Q: The target is the Trm112p-like protein from Planctomycetes bacterium K23_9.

Target sequence: MIDERFLALMQCPIDGTNLANADQVLVSSLNDLIANGQLRDRADQLIREPLEHALINEGGKWAFAIRNRIPSLIADEAIAIPDELRL

Starting binder: SPRREAIISRLRATIDRLLNGPIIKEVLEEAVDAAREIYALTTTENHKELLQAIVDYVHERIDGLETEEEIKEVIDQLIAVFAAILNSLLQ

Folding the sequences together gives this model.
Amino acid sequence: MIDERFLALMQCPIDGTNLANADQVLVSSLNDLIANGQLRDRADQLIREPLEHALINEGGKWAFAIRNRIPSLIADEAIAIPDELRL
Amino acid sequence: SPRREAIISRLRATIDRLLNGPIIKEVLEEAVDAAREIYALTTTENHKELLQAIVDYVHERIDGLETEEEIKEVIDQLIAVFAAILNSLLQ
Repeated sequence: MIDERFLALMQCPIDGTNLANADQVLVSSLNDLIANGQLRDRADQLIREPLEHALINEGGKWAFAIRNRIPSLIADEAIAIPDELRL
Repeated sequence: SPRREAIISRLRATIDRLLNGPIIKEVLEEAVDAAREIYALTTTENHKELLQAIVDYVHERIDGLETEEEIKEVIDQLIAVFAAILNSLLQ
């Protein structure tokens, strides 16, 4: 979980909005889709590796994986959050 | 750009140190030194704010950290923030 003081200064690489920590329910749901081969990144590459954590943009459209303690704040690696999982 | 390359090189070295170094307070002090050095080099205001936030965060926490797990939690925060700055520069 990234501290809020840093999140307030971090920006989504797609739309420039601030980032928030994804809740564990969302991370678990995304990991279920990954395990079933059902999730692609913005570059249309199949996502094969589970998330340890994730960040989401302000609108709840995009998730950014955190793996091995490193966030992937790269536009092409963003995960489109399925509509049924959005808050 | 020699300045941009110096910033990237220092970020990579700092992230490597945080990832692969011992889980001790001295590593946090090294990271603060790196943040101040990068602060002096960068012209990007958002990166300056993040680097100052790193310094403030460590200074608030370091005296109260007692366990390896607590130190690791701070290290993980710093890795994330330094990596965010590096990713911004590489895009």

A: Every structure and outcome here is a computed prediction, not a laboratory measurement.

Q: Would swapping N46Y and A83W into the binder tighten or loosen its grip on the target?

A: Neither, the prediction suggests. In helix 3, N46 hydrogen-bonds to the backbone of target L9; tyrosine bonds to target Q11 instead and lies against M10. In helix 4, tryptophan turns a glancing contact with target I70 and P71 into packing and a backbone bond. Binder E49 loses target L9, and the parent sequence stays.

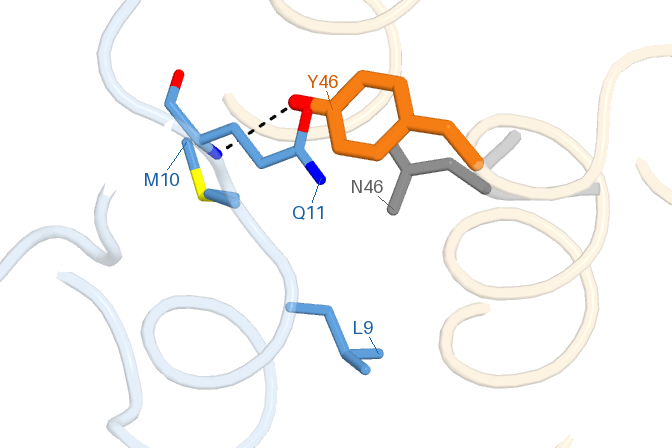
N46Y beside target L9, M10 and Q11, with the old side chain gray, the new one orange and target residues blue. In every panel, a dashed line is a polar contact in that particular model; the text counts only contacts that most of the models share.

Q: Is binding enhanced by L50A with Q77K?

A: No, predicted binding is greatly diminished. L50, in helix 3, rests against target L9, while Q77, in helix 4, bonds to the backbone of target M1 and D3. The variant cannot be placed reliably, so its contacts are unknown, and either swap could be responsible.

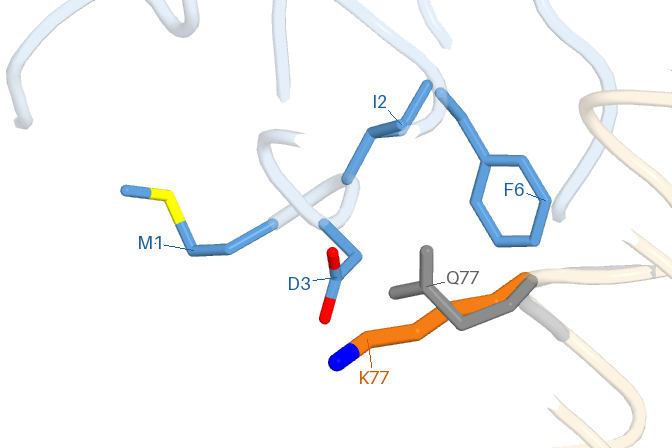
Q77K laid onto the parent's pose, near target M1, I2, D3 and F6.

Q: What do L50Y and R61K do to affinity?

A: They lower the predicted affinity. Tyrosine reaches target M10 and bonds to the backbone of L9, while binder N46 loses its own bond there. Further along helix 3, lysine keeps arginine's charge but not its salt bridge to target D3.

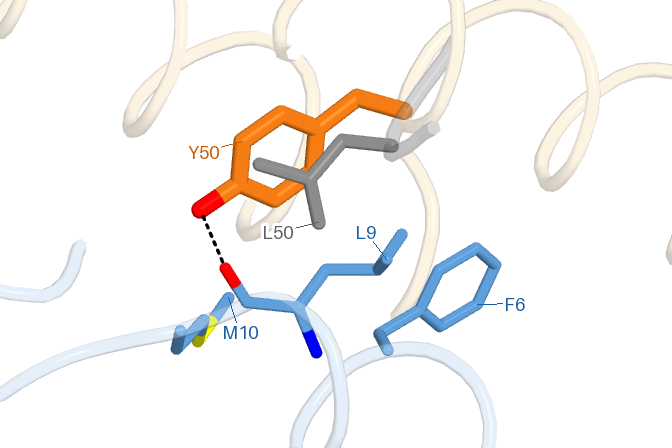
L50Y with target F6, L9 and M10.

Q: Might I8K with S88D make this a weaker binder?

A: Not weaker, just about equivalent in the model. Neither position, in helices 1 and 4, holds onto the target before or after, which probably explains why the new charges are tolerated. The parent sequence stays.

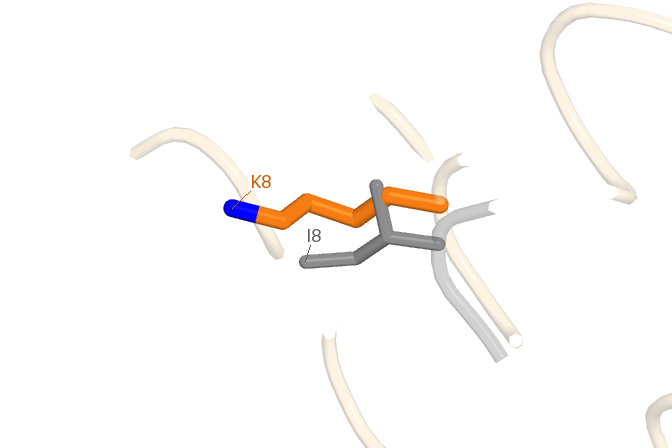
I8K, with no target residue near enough to draw.

Q: Would N87S and Q91N tighten or loosen the grip?

A: Tighten it, as predicted. In helix 4, serine gives up asparagine's backbone bond to target P71 and settles against L73. At the binder's tail, N91 keeps glutamine's contacts with target L73 and I74 and adds a bond to the A75 backbone. Shorter polar side chains may fit this stretch more closely. This design becomes the parent sequence.

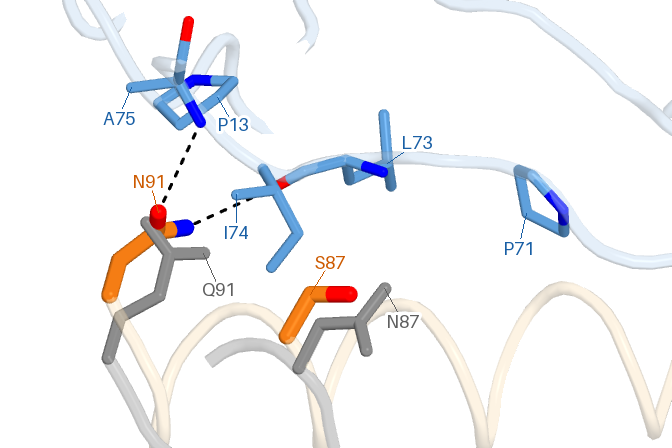
N87S and Q91N with target P13, P71, L73, I74 and A75.

Q: Is binding enhanced by N46M with E60N?

A: No, it is computed to be essentially unaltered. Methionine trades the bond to target L9 for contact with Q11, and N60, in helix 3, drops the salt bridge to target R5. Neither lost interaction seems indispensable, but the swaps are not kept.

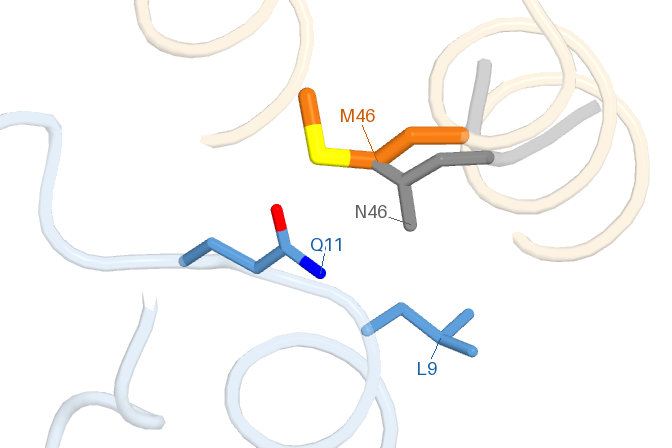
N46M with target L9 and Q11.

Q: What do D76E and N91D do to affinity?

A: They lower it, by prediction. In helix 4, the longer glutamate still touches target R69 but loses the salt bridge. D91 loses the backbone bonds to target L73 and A75, plausibly because aspartate lacks asparagine's hydrogen-bond donor.

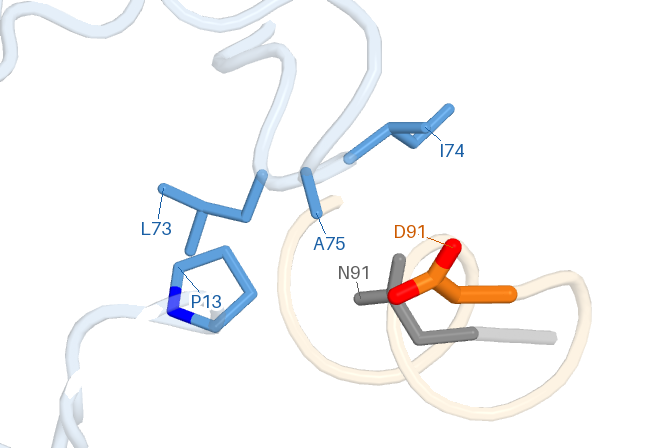
N91D with target P13, L73, I74 and A75.

Q: Could you tell me whether A53I with A83L weakens the binder?

A: Yes, it is predicted to be much weaker. In helix 3, A53 faces target F6, and isoleucine also reaches L9. L83 shifts from target P71 to I70. Elsewhere, binder Y57, I79 and N91 lose contact with target R5, R69 and I74, respectively, so the added bulk may disturb the seating of both helices.

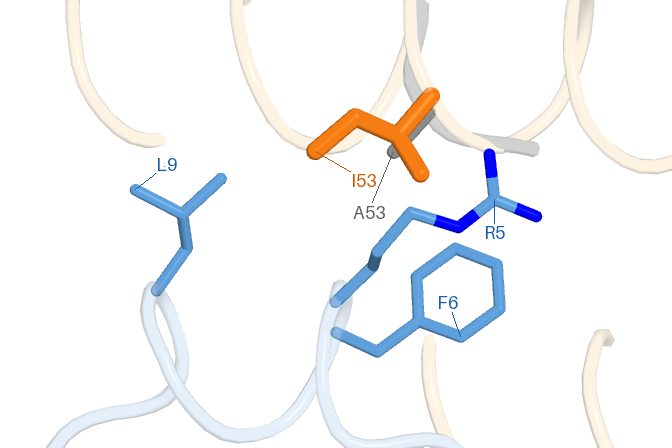
A53I with target R5, F6 and L9.

Q: Would I24T and E49Q tighten or loosen the grip?

A: Tighten it, in the model. Loop position 24 makes no lasting target contact, and Q49, in helix 3, lies against target L9 as glutamate did. Binder L19 gains target R69, while binder I54 and Q77 gain F6. Removing a charge beside a leucine may help, but the swapped residues' contacts don't explain the gain. This is the new parent sequence.

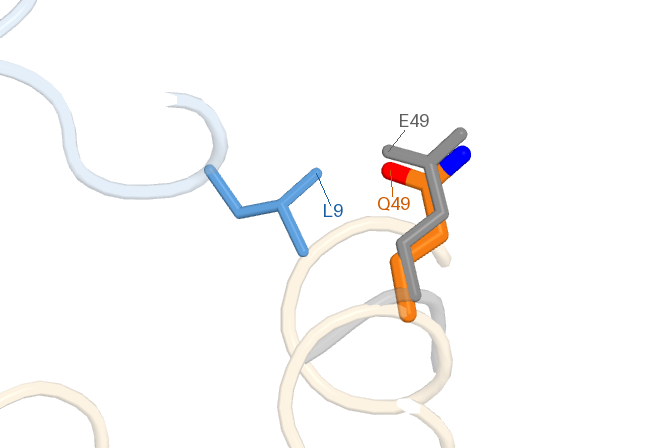
E49Q beside target L9.

Q: Is binding enhanced by Q49V with D76E?

A: No, expected binding is diminished. Valine still meets target L9, but binder N46 loses its bond there. E76 again fails to form the salt bridge to target R69, suggesting that aspartate's length matters as well as its charge.

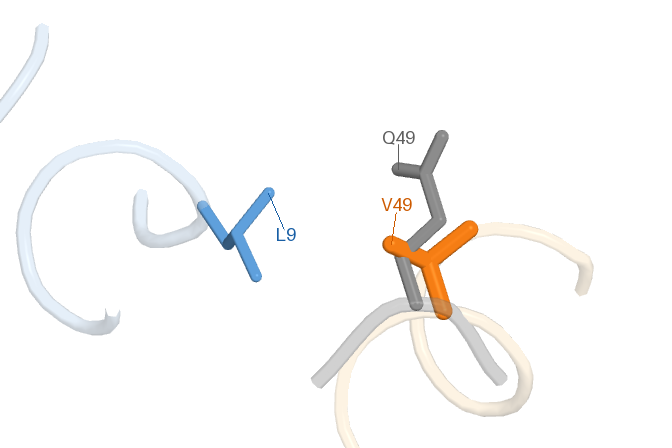
Q49V beside target L9.

Q: What do A80I and V81A do to affinity?

A: They sharply lower the predicted affinity. In helix 4, A80 nestles against target I2 and P71, and isoleucine adds M10. A81 still touches target F6, with less side chain to offer. Binder S87 loses a backbone bond to target L73. Crowding at 80 or a hollow at 81 could each be the cause.

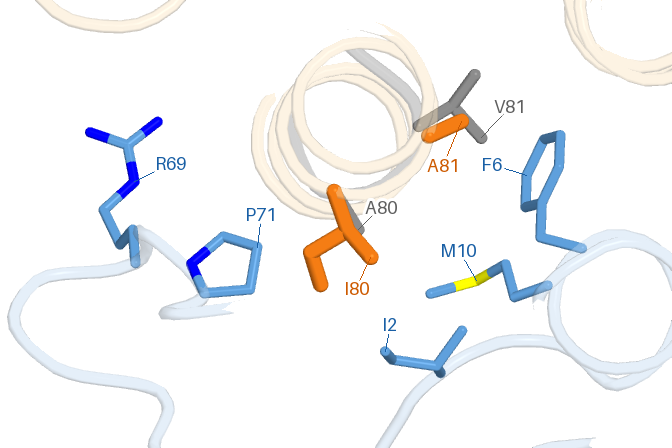
A80I and V81A with target I2, F6, M10, R69 and P71.

Q: I wonder whether L90A with N91L makes a weaker binder.

A: Yes, far weaker in the prediction. L90, ending helix 4, only grazes target I74, but N91 bonds to the backbone of target L73 and A75, which a leucine side chain cannot do. Both positions let go, and binder S87 loses its L73 bond. The polar tail looks like an anchor.

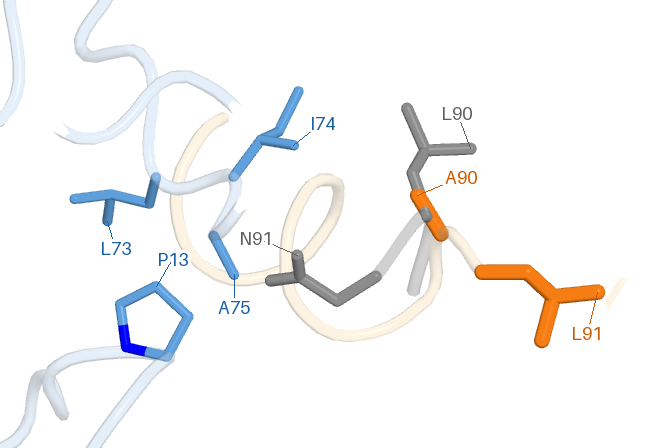
L90A and N91L with target P13, L73, I74 and A75.

Q: Would A53L and A83E tighten or loosen the grip?

A: Loosen it greatly, as modelled. L53 reaches target R5 as well as F6, and binder Y57 again loses R5. E83 puts a charge against nonpolar target I70 and P71. Since even tryptophan is tolerated at 83 alongside N46Y, bulk at 53 is a plausible shared problem, though no design isolates it.

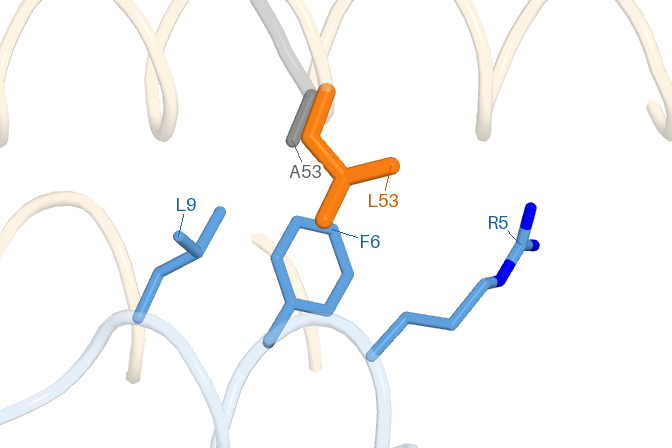
A53L with target R5, F6 and L9.

Q: Is binding enhanced by L19N with L50Y?

A: No, it is predicted to fall steeply. In helix 1, L19 leans on target R69 and I70; asparagine replaces that packing with hydrogen bonds to R69. Y50 again bonds to target L9, while binder N46 and Q49 lose their hold on it. The new bonds apparently don't repay what is displaced.

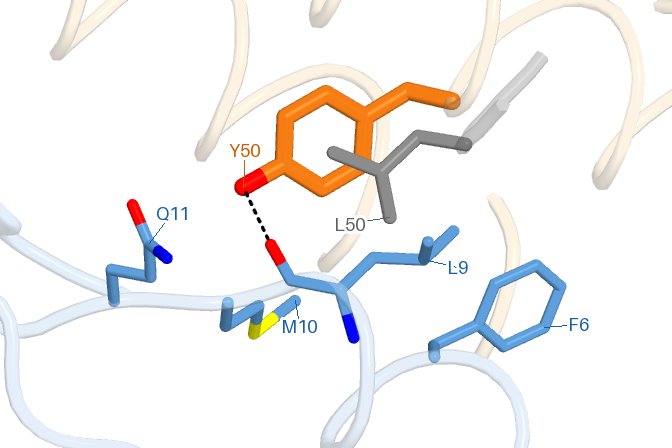
L50Y with target F6, L9, M10 and Q11.

Q: What do L19Y and N46Q do to affinity?

A: They lower the computed affinity. Tyrosine keeps target R69 and I70 and adds a backbone bond to N68, and Q46 keeps the bond to target L9. Those contacts don't explain the decline, but binder I54 and Q77 lose target F6 and binder I79 loses I70, hinting at a shifted fit.

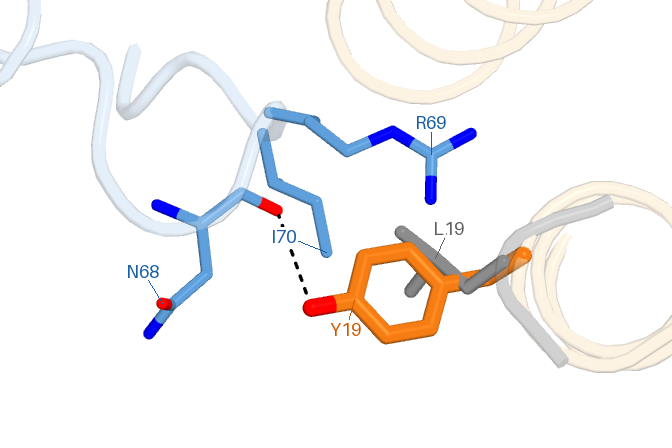
L19Y with target N68, R69 and I70.

Q: Might Q77E with I79L make this a weaker binder?

A: Yes, much weaker by prediction. Glutamate keeps the backbone bond to target D3 but loses the one to M1, and brings a negative charge near D3's own. In helix 4, L79 keeps target I70 but releases R69, as does binder L19.

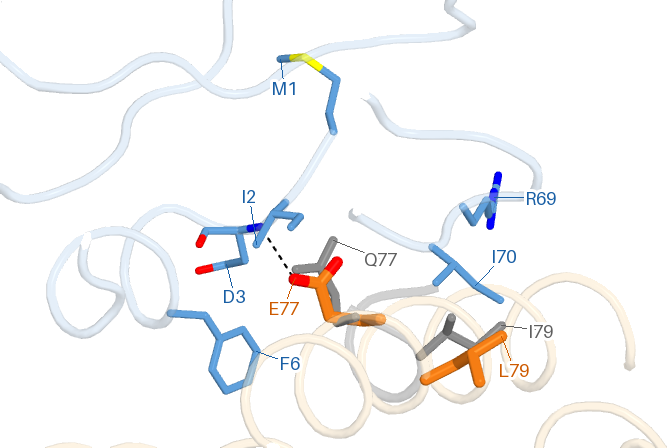
Q77E and I79L with target M1, I2, D3, F6, R69 and I70.

Q: Would L19Q and Q77I tighten or loosen the grip?

A: Loosen it considerably, in the model. Q19 merely brushes target N68 and I70. Isoleucine at 77 retains only target F6, having no polar group for the M1 and D3 backbone.

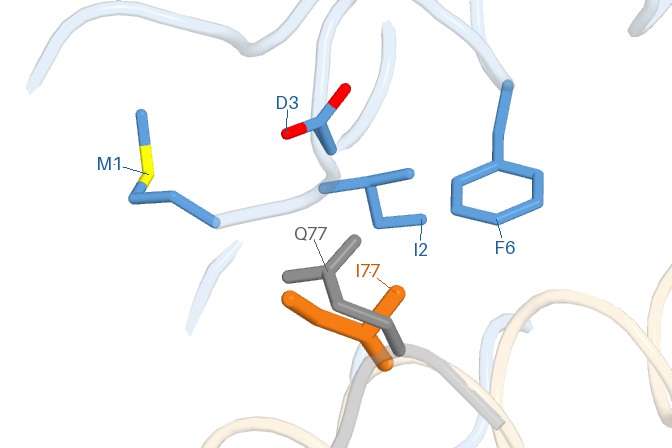
Q77I with target M1, I2, D3 and F6.

Q: Is binding enhanced by Y57F with Q77R?

A: No, predicted binding is greatly diminished. In helix 3, phenylalanine keeps tyrosine's contacts with target R5 and F6. Arginine gains a salt bridge to target D3 but forfeits glutamine's backbone bonds and packing, making it the likelier culprit.

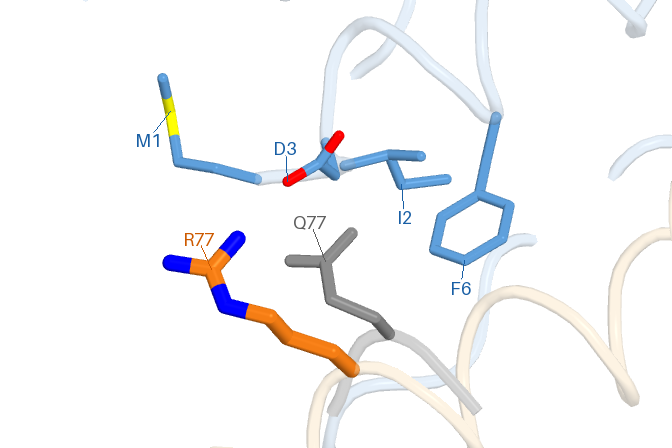
Q77R with target M1, I2, D3 and F6.

Q: Which design comes out best?

A: The one carrying I24T, E49Q, N87S and Q91N, predicted to bind far better than the start, with a confidently modelled interface.

Final binder: SPRREAIISRLRATIDRLLNGPITKEVLEEAVDAAREIYALTTTENHKQLLQAIVDYVHERIDGLETEEEIKEVIDQLIAVFAAILSSLLN

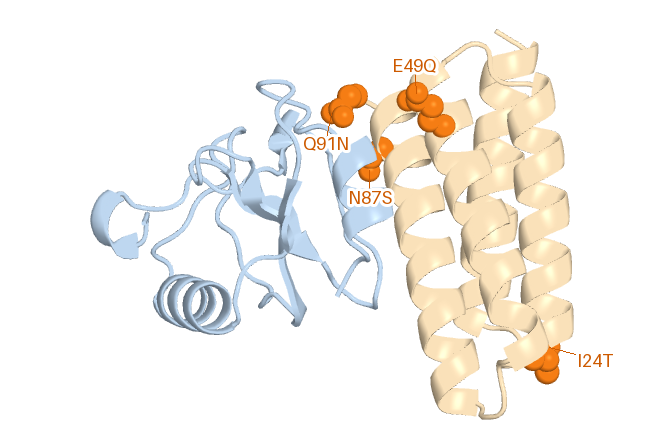
The final complex, with the target pale blue, the binder pale orange and the changed side chains as orange spheres.

Q: What does this target want from a binder?

A: Swaps come in pairs, so single-position lessons are inferences. The predictions favor a compact nonpolar face: binder L50, I54, Y57 and V81 around target F6, L9 and M10, small alanines at 53 and 80, and L19 and I79 against target R69 and I70.

Around it, they favor well-sized polar side chains: Q77 for the target's M1 and D3 backbone, S87 and N91 for the L73 to A75 backbone, D76 for R69, and neutral Q49 beside L9. Binder positions 46 and 60 appear more forgiving.

They disfavor bulk at 53 or 80, tyrosine at 50, glutamate at 76, polar replacements at 19, and giving up the amides at 77 or 91, even when the replacement makes new contacts.